# Recognition of a glutaredoxin domain-containing protein by a nanobody

The target was a glutaredoxin domain-containing protein from Gammaproteobacteria. Its site combined loops, a strand and a helical surface, where acidic side chains lay among aromatic and aliphatic ones. The binder was a 117-residue nanobody (VHH).

Target sequence: MNIRKIKKYLLPTLLYGAVAYSLFFIYQDQIRVLTQEVSAREIDPQCDIIMYTTADCPYCKKAKKYLASQGAQWCEKDIEWSDEDMAMFRKLGGKGTPLTIIGNQVIGGYVKSRFDQALQQLK

Starting binder sequence: QVQLVESGGGLVQPGGSLRLSCAASRSTLSSYIVGWYRQAPGKERESVASHTVSGKTYYADSVKGRFTISRDNAKNTVYLQMNSLKPEDTAVYYCTTRLPFDPDRSWGQGTQVTVSS

A model of the two together, with the target as the first chain:
Amino acid sequence: MNIRKIKKYLLPTLLYGAVAYSLFFIYQDQIRVLTQEVSAREIDPQCDIIMYTTADCPYCKKAKKYLASQGAQWCEKDIEWSDEDMAMFRKLGGKGTPLTIIGNQVIGGYVKSRFDQALQQLK
Amino acid sequence: QVQLVESGGGLVQPGGSLRLSCAASRSTLSSYIVGWYRQAPGKERESVASHTVSGKTYYADSVKGRFTISRDNAKNTVYLQMNSLKPEDTAVYYCTTRLPFDPDRSWGQGTQVTVSS
Repeated sequence: MNIRKIKKYLLPTLLYGAVAYSLFFIYQDQIRVLTQEVSAREIDPQCDIIMYTTADCPYCKKAKKYLASQGAQWCEKDIEWSDEDMAMFRKLGGKGTPLTIIGNQVIGGYVKSRFDQALQQLK
Repeated sequence: QVQLVESGGGLVQPGGSLRLSCAASRSTLSSYIVGWYRQAPGKERESVASHTVSGKTYYADSVKGRFTISRDNAKNTVYLQMNSLKPEDTAVYYCTTRLPFDPDRSWGQGTQVTVSS
């Protein structure tokens, strides 16, 4: 594959159209999430907090330990077993675990300050 | 891109055992979550067992304690040991793989398991 020829063909008007079309599909689920204000209860009506996890996930362990220390309860969604949970994880823009929804706040990874803020807003 | 070929299916009496094998080619299985699904006539395909990259295993409640998934990365092969078989285990069994954060699966062609008196 010739990189110079690829770059040359990236400039025509057809490229701009193809890029815009591709970006629409790539970001379509993320745009939906941002514009529709995704919440944990919309995904699972019994859950104020959802955590998408894998079995071998050190930051999932840290996040769960922290939530427990704050008296919070969460619904765990295992993406290694459940195809449905895997699909929703990707629809929410998940790229790694944990991916946590607290109320209407979607948090990638374990970020204590963001967990604190989201827990305070959960009402 | 991963090619999967199942074998070991057949007819067995209730209470019997079968061992399914799934040989992989065109890629090694070491980086994949591997699993077995099954589909009975007129029913949706359902997950039976899964074996993660790290070695954790998962089972559907209906087969737990009776079925064992394993893998041999050196032979690039996945196994499903099925013990104490019941008529409701009758189905086409499919070997499947995916990467840990990728919902897209590769599928084998399936092997028929029939449990009948």

All structures and effects on binding came from computation, not from experiment. Numbering ran sequentially along each chain, following no antibody scheme. Each variant was made from, and compared with, the best design up to that point, called the parent sequence.

## 1. p.Thr52Arg

Binder Thr52, in CDR2, rested against target Glu80. With arginine swapped in, the nanobody was predicted to be a far weaker binder, and the parent sequence was retained. No reliable binding pose emerged, so contacts could not explain why a positive charge beside an acidic residue fared so badly in this variant.

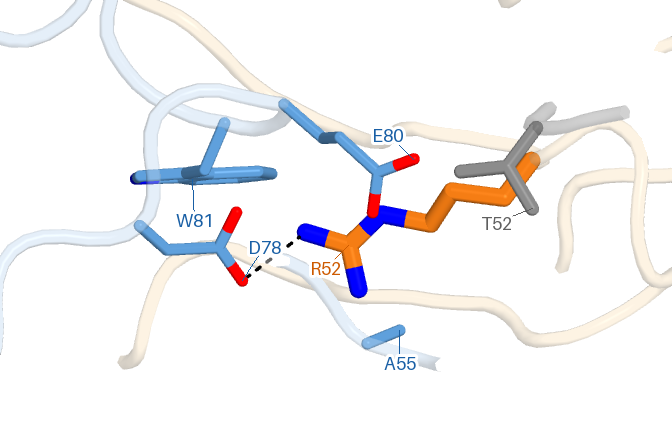
The p.Thr52Arg substitution, with the old side chain in gray, the new one in orange, and target Ala55, Asp78, Glu80 and Trp81 in blue. In every panel, a dashed line is a polar contact in that particular model; the description keeps to bonds found in a majority of the models.

## 2. p.Phe101Gln

In CDR3, binder Phe101 nestled among target Thr54, Ile79, Phe89 and Gly96, while its backbone hydrogen-bonded to target Arg90. The change to glutamine severely hurt predicted binding and was discarded. The variant could not be placed on the target with confidence. A polar amide was probably a poor replacement for an aromatic ring in these largely nonpolar surroundings.

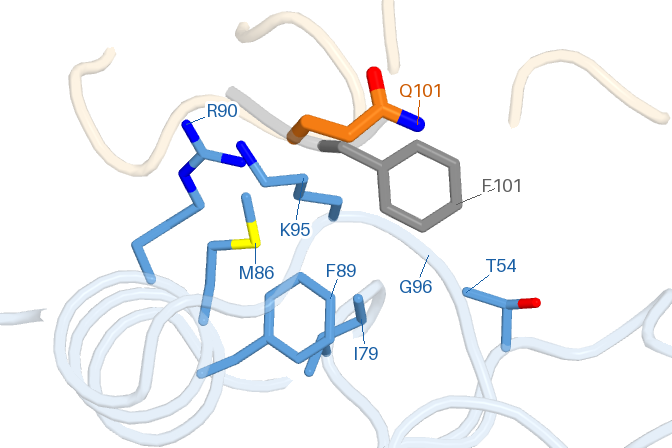
The p.Phe101Gln substitution among target Thr54, Ile79, Phe89, Arg90 and Gly96.

## 3. p.Thr52Lys and p.Tyr59Val

Binder Thr52 contacted target Glu80, whereas its CDR2 neighbor Tyr59 only grazed target Trp81. Together, the substitutions greatly reduced predicted affinity, and neither was kept. The modelled complex was too uncertain to reveal new contacts, and the loss could not be assigned to either substitution.

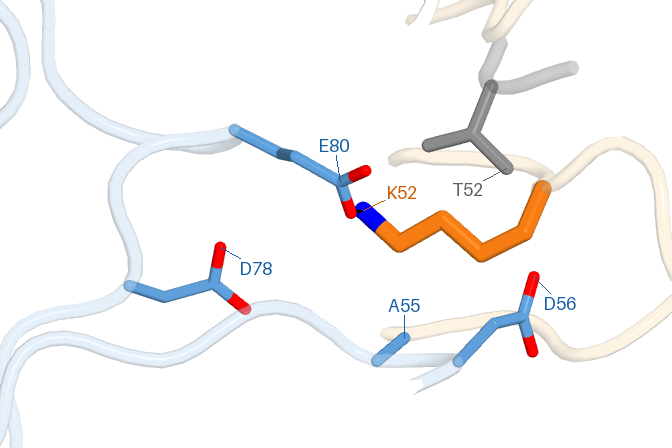
The p.Thr52Lys substitution near target Ala55, Asp56, Asp78 and Glu80.

## 4. p.Tyr58Ser and p.Pro103Gly

Binder Tyr58, in CDR2, hydrogen-bonded to target Asp78 and Glu80 and lay against both, as well as Trp81. Binder Pro103, in CDR3, met target Met86 and Arg90. Computed binding for the pair was essentially unaltered, and the parent sequence stood.

Ser58 kept only the contact with target Trp81, and Gly103 scarcely reached target Met86. Binder Arg98 gained a hydrogen bond to the backbone of target Glu80 but lost its packing against Met86. The new bond may have offset some of the losses.

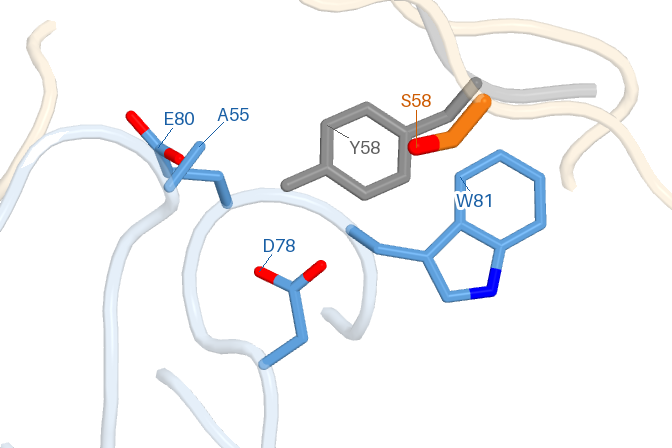
The p.Tyr58Ser substitution beside target Ala55, Asp78, Glu80 and Trp81.

## 5. p.Arg98Asn

Binder Arg98, in CDR3, hydrogen-bonded to the backbone of target Ile79 and leaned on Met86. In the asparagine variant, predicted recognition of the target was far poorer, so arginine stayed. No dependable pose was found. Asparagine can also donate hydrogen bonds, but it was probably too short to reproduce either interaction.

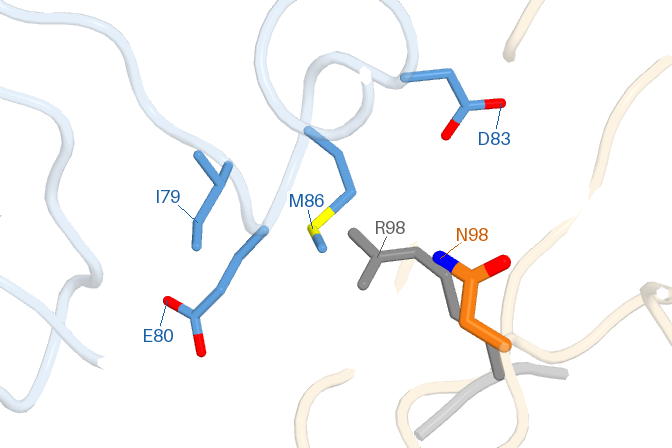
The p.Arg98Asn variant laid onto the earlier design's pose, with target Ile79, Glu80, Asp83 and Met86.

## 6. p.Ser50Val

Binder Ser50, in CDR2, sat against target Trp81. Valine registered as a predicted improvement on the parent sequence and was carried forward. It touched the same tryptophan, so the gain likely lay in the character of the contact: a branched hydrocarbon generally complements an indole ring better than a small hydroxyl group does.

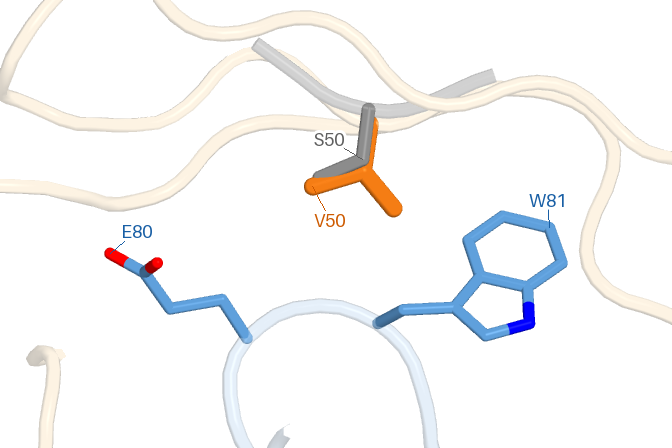
The p.Ser50Val substitution beside target Glu80 and Trp81.

## 7. p.Pro103Leu

Binder Pro103 lay against the target's helical residues Met86 and Arg90. Swapping in leucine gave a weaker predicted binder, and proline was retained. Leucine preserved both contacts and added target Ala87, so lost contacts were not the explanation. Its greater bulk may have fitted awkwardly between CDR3 and the helix.

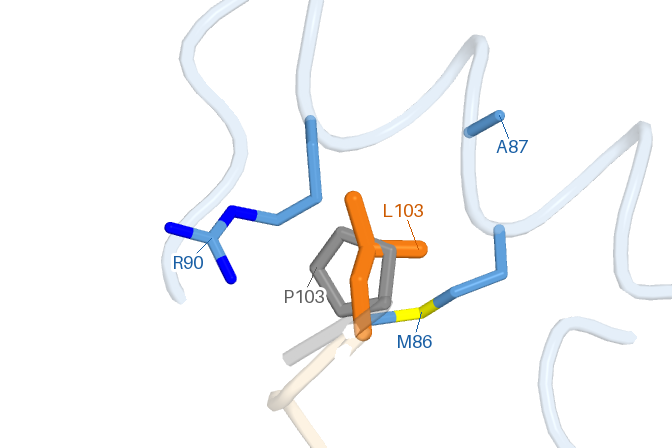
The p.Pro103Leu substitution against target Met86, Ala87 and Arg90.

## 8. p.Tyr58Pro

In the Val50 parent sequence, binder Tyr58 hydrogen-bonded to target Asp78 and packed against Asp78, Glu80 and Trp81. The change to proline hurt modelled binding and was dropped. Pro58 reached only target Trp81, although binder Ser54 gained a contact with target Asp56.

Losing the acidic partners may have mattered. However, serine had lost them without a net penalty when paired with p.Pro103Gly, so proline's constraint on the backbone may also have contributed.

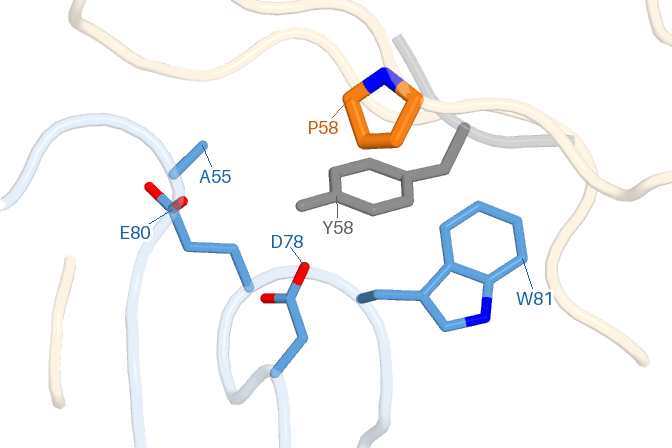
The p.Tyr58Pro substitution near target Ala55, Asp78, Glu80 and Trp81.

## 9. p.Ile33Leu and p.Tyr58Arg

Binder Ile33, in CDR1, touched target Glu80, while binder Tyr58 spanned target Asp78, Glu80 and Trp81. The two substitutions together enhanced predicted affinity, and both joined Val50 in the parent sequence.

Leu33 maintained the contact with target Glu80. Arg58 formed a salt bridge with target Asp78 while still lying against Trp81, and binder Ser54 picked up target Asp56. Exchanging a neutral hydrogen bond for a charge pair plausibly helped, but neither substitution was made alone.

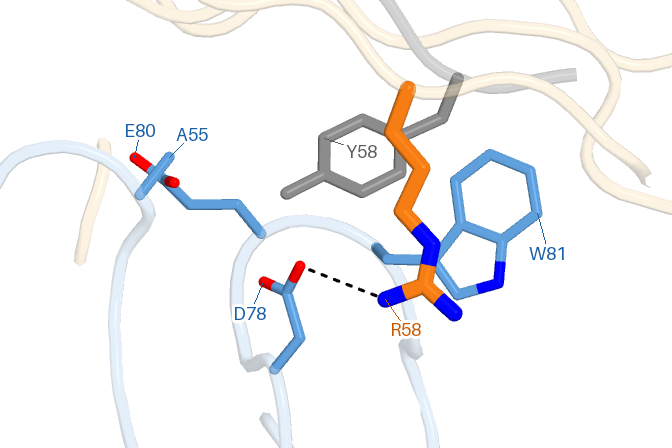
The p.Tyr58Arg substitution beside target Ala55, Asp78, Glu80 and Trp81.

## 10. p.Arg58Gly

Binder Arg58 paired with target Asp78 and rested on Trp81. Weaker binding was computed for glycine, which was not adopted. The salt bridge disappeared, and only a glancing contact with target Trp81 remained. This suggested that arginine's charge, reach or both were useful, although added backbone flexibility could also have carried a cost.

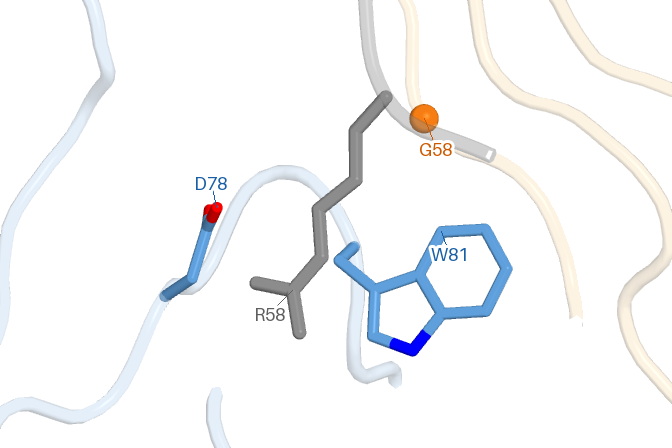
The p.Arg58Gly substitution with target Asp78 and Trp81.

## 11. p.Lys56Arg

Binder Lys56, in CDR2, contacted Ala55 in a target loop. In the arginine variant, predicted recognition was intact but about the same, so lysine remained. Arg56 kept the contact and added a hydrogen bond to the backbone of target Ala55. That bond may have done little more than replace bonds to water.

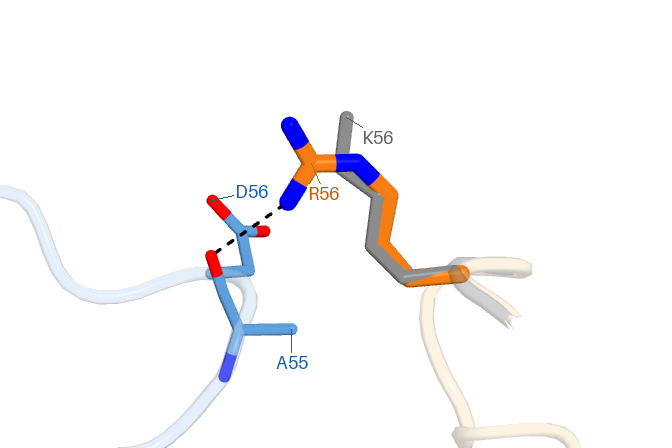
The p.Lys56Arg substitution near target Ala55 and Asp56.

## 12. p.Leu33Gly

Binder Leu33 lay against target Glu80. Glycine marked a predicted regression from the parent sequence and was set aside. Gly33 made no consistent target contact, and binder Phe101 lost touch with target Thr54, although binder Arg98 gained a salt bridge to target Asp83. Leucine's bulk probably supplied direct packing and may have supported the neighboring loops.

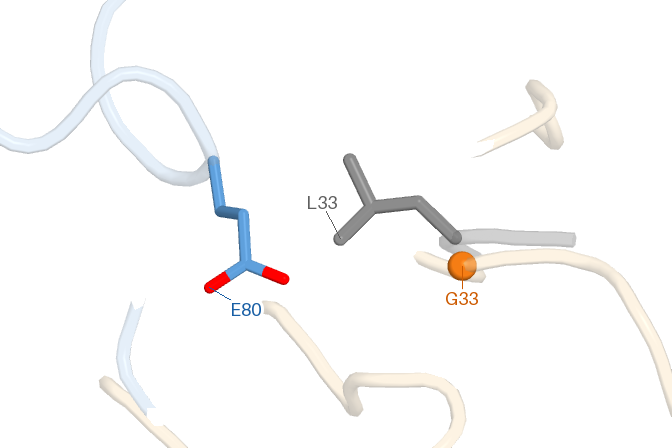
The p.Leu33Gly substitution beside target Glu80.

## 13. p.Arg58Pro

Binder Arg58 engaged both target Asp78 and Trp81. With proline swapped in, the nanobody ended up a weaker binder by prediction, and arginine was kept. Pro58 still packed against target Trp81 but offered no salt bridge. Together with the glycine result, this pointed to the charge pair as valuable, though both replacements could also have disturbed the backbone.

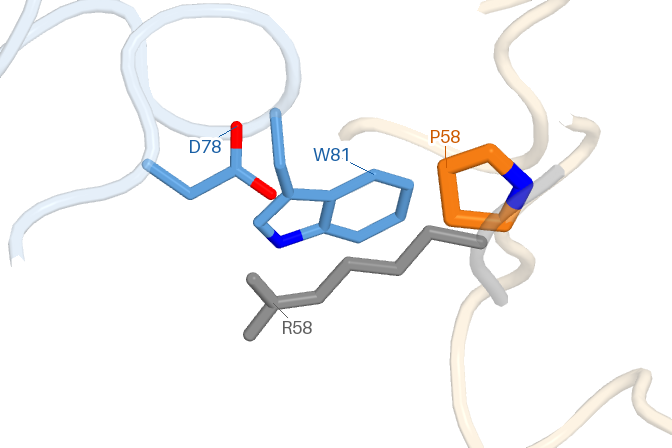
The p.Arg58Pro substitution with target Asp78 and Trp81.

## 14. p.Ser54Gly

Binder Ser54, in CDR2, touched target Asp56. The change to glycine was roughly neutral for predicted binding, leaving the parent sequence in place. Gly54 had no lasting contact with the target, which implied that the serine's contact had contributed little.

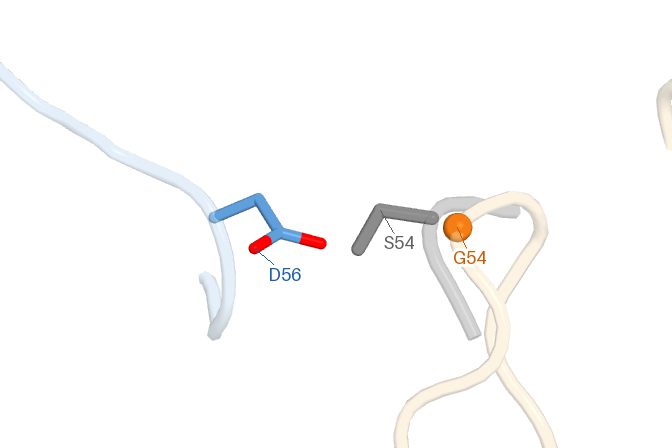
The p.Ser54Gly substitution near target Asp56.

## 15. p.Thr52Arg

Binder Thr52 still rested against target Glu80. The arginine substitution enhanced predicted affinity and entered the parent sequence. Arg52 formed salt bridges with target Asp78 and Glu80 and packed against Ala55 and Glu80. In CDR3, binder Arg105 added packing to its salt bridge with target Asp83.

Charge complementarity probably explained the gain, yet the same substitution had been strongly unfavorable in variant 1. The parent sequence had since acquired Leu33, Val50 and Arg58. Perhaps replacing binder Tyr58, which had engaged the same acidic residues, opened room for Arg52, but no variant isolated the enabling substitution.

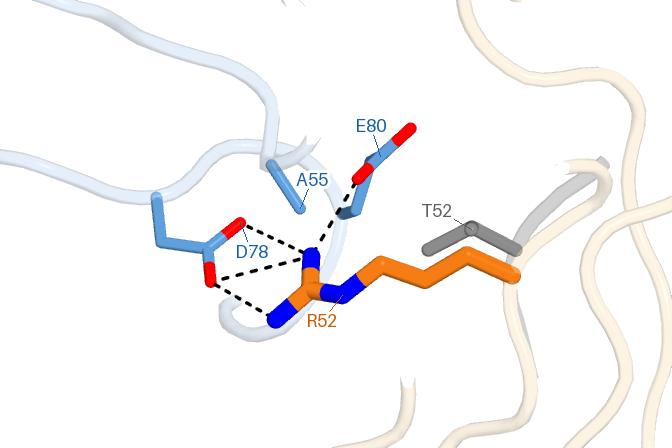
The p.Thr52Arg substitution with target Ala55, Asp78 and Glu80.

## 16. p.Leu33Arg and p.Asp102Arg

Binder Leu33 packed against target Glu80, while binder Asp102, in CDR3, only brushed target Met86 and Arg90. Far weaker binding was computed for the double substitution, and it was rejected.

Arg33 hydrogen-bonded to the backbone of target Glu80, and Arg102 merely skimmed target Met86. Packing was lost between binder Pro103 and target Met86, and between binder Arg105 and target Asp83. More arginines on an already basic binding surface may have caused crowding or repulsion, but their separate effects were unknown.

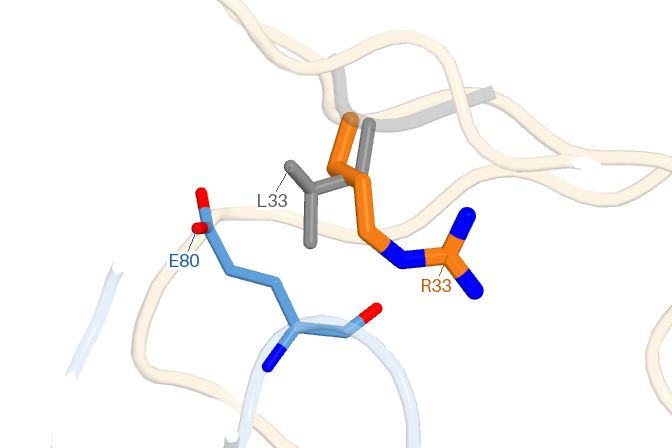
The p.Leu33Arg substitution beside target Glu80.

## The resulting design and the target's preferences

The best design was variant 15, carrying p.Ile33Leu, p.Ser50Val, p.Thr52Arg and p.Tyr58Arg. It was predicted to bind far better than the starting nanobody, and its interface was modelled with confidence.

Final binder sequence: QVQLVESGGGLVQPGGSLRLSCAASRSTLSSYLVGWYRQAPGKERESVAVHRVSGKTRYADSVKGRFTISRDNAKNTVYLQMNSLKPEDTAVYYCTTRLPFDPDRSWGQGTQVTVSS

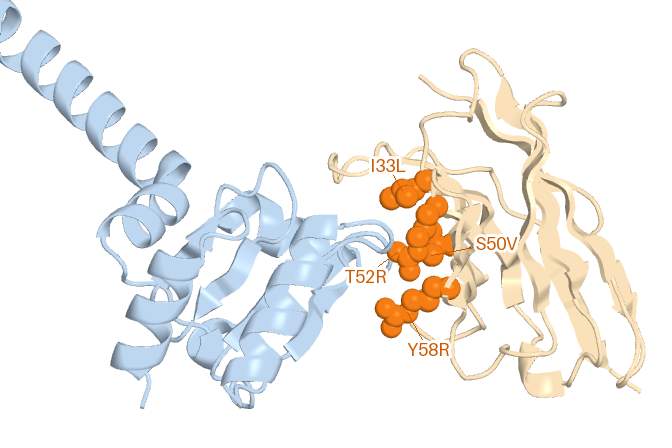
The whole final complex, with the target in pale blue, the binder in pale orange and the side chains that differ from the start as orange spheres.

The predictions favored two CDR3 anchors: an aromatic ring at binder position 101, among target Thr54, Ile79, Phe89 and Gly96, and a long hydrogen-bond donor at 98, reaching the backbone of target Ile79. They favored arginines at binder positions 52 and 58 opposite the acidic patch of target Asp78 and Glu80, although Arg52 helped only in the sequence containing Leu33, Val50 and Arg58. Aliphatic side chains suited binder position 50, against target Trp81, and position 33, against target Glu80. Binder Tyr37 and Arg105 engaged target Asp83 but were never varied, while the substitutions at binder positions 54 and 56 made little difference.

The predictions disfavored a polar amide at binder position 101, a short side chain at 98, leucine at 103, glycine at 33 or 58, proline at 58, and paired arginines at 33 and 102. On this target, they rewarded added positive charge only where it formed a salt bridge and left the surrounding packing largely intact.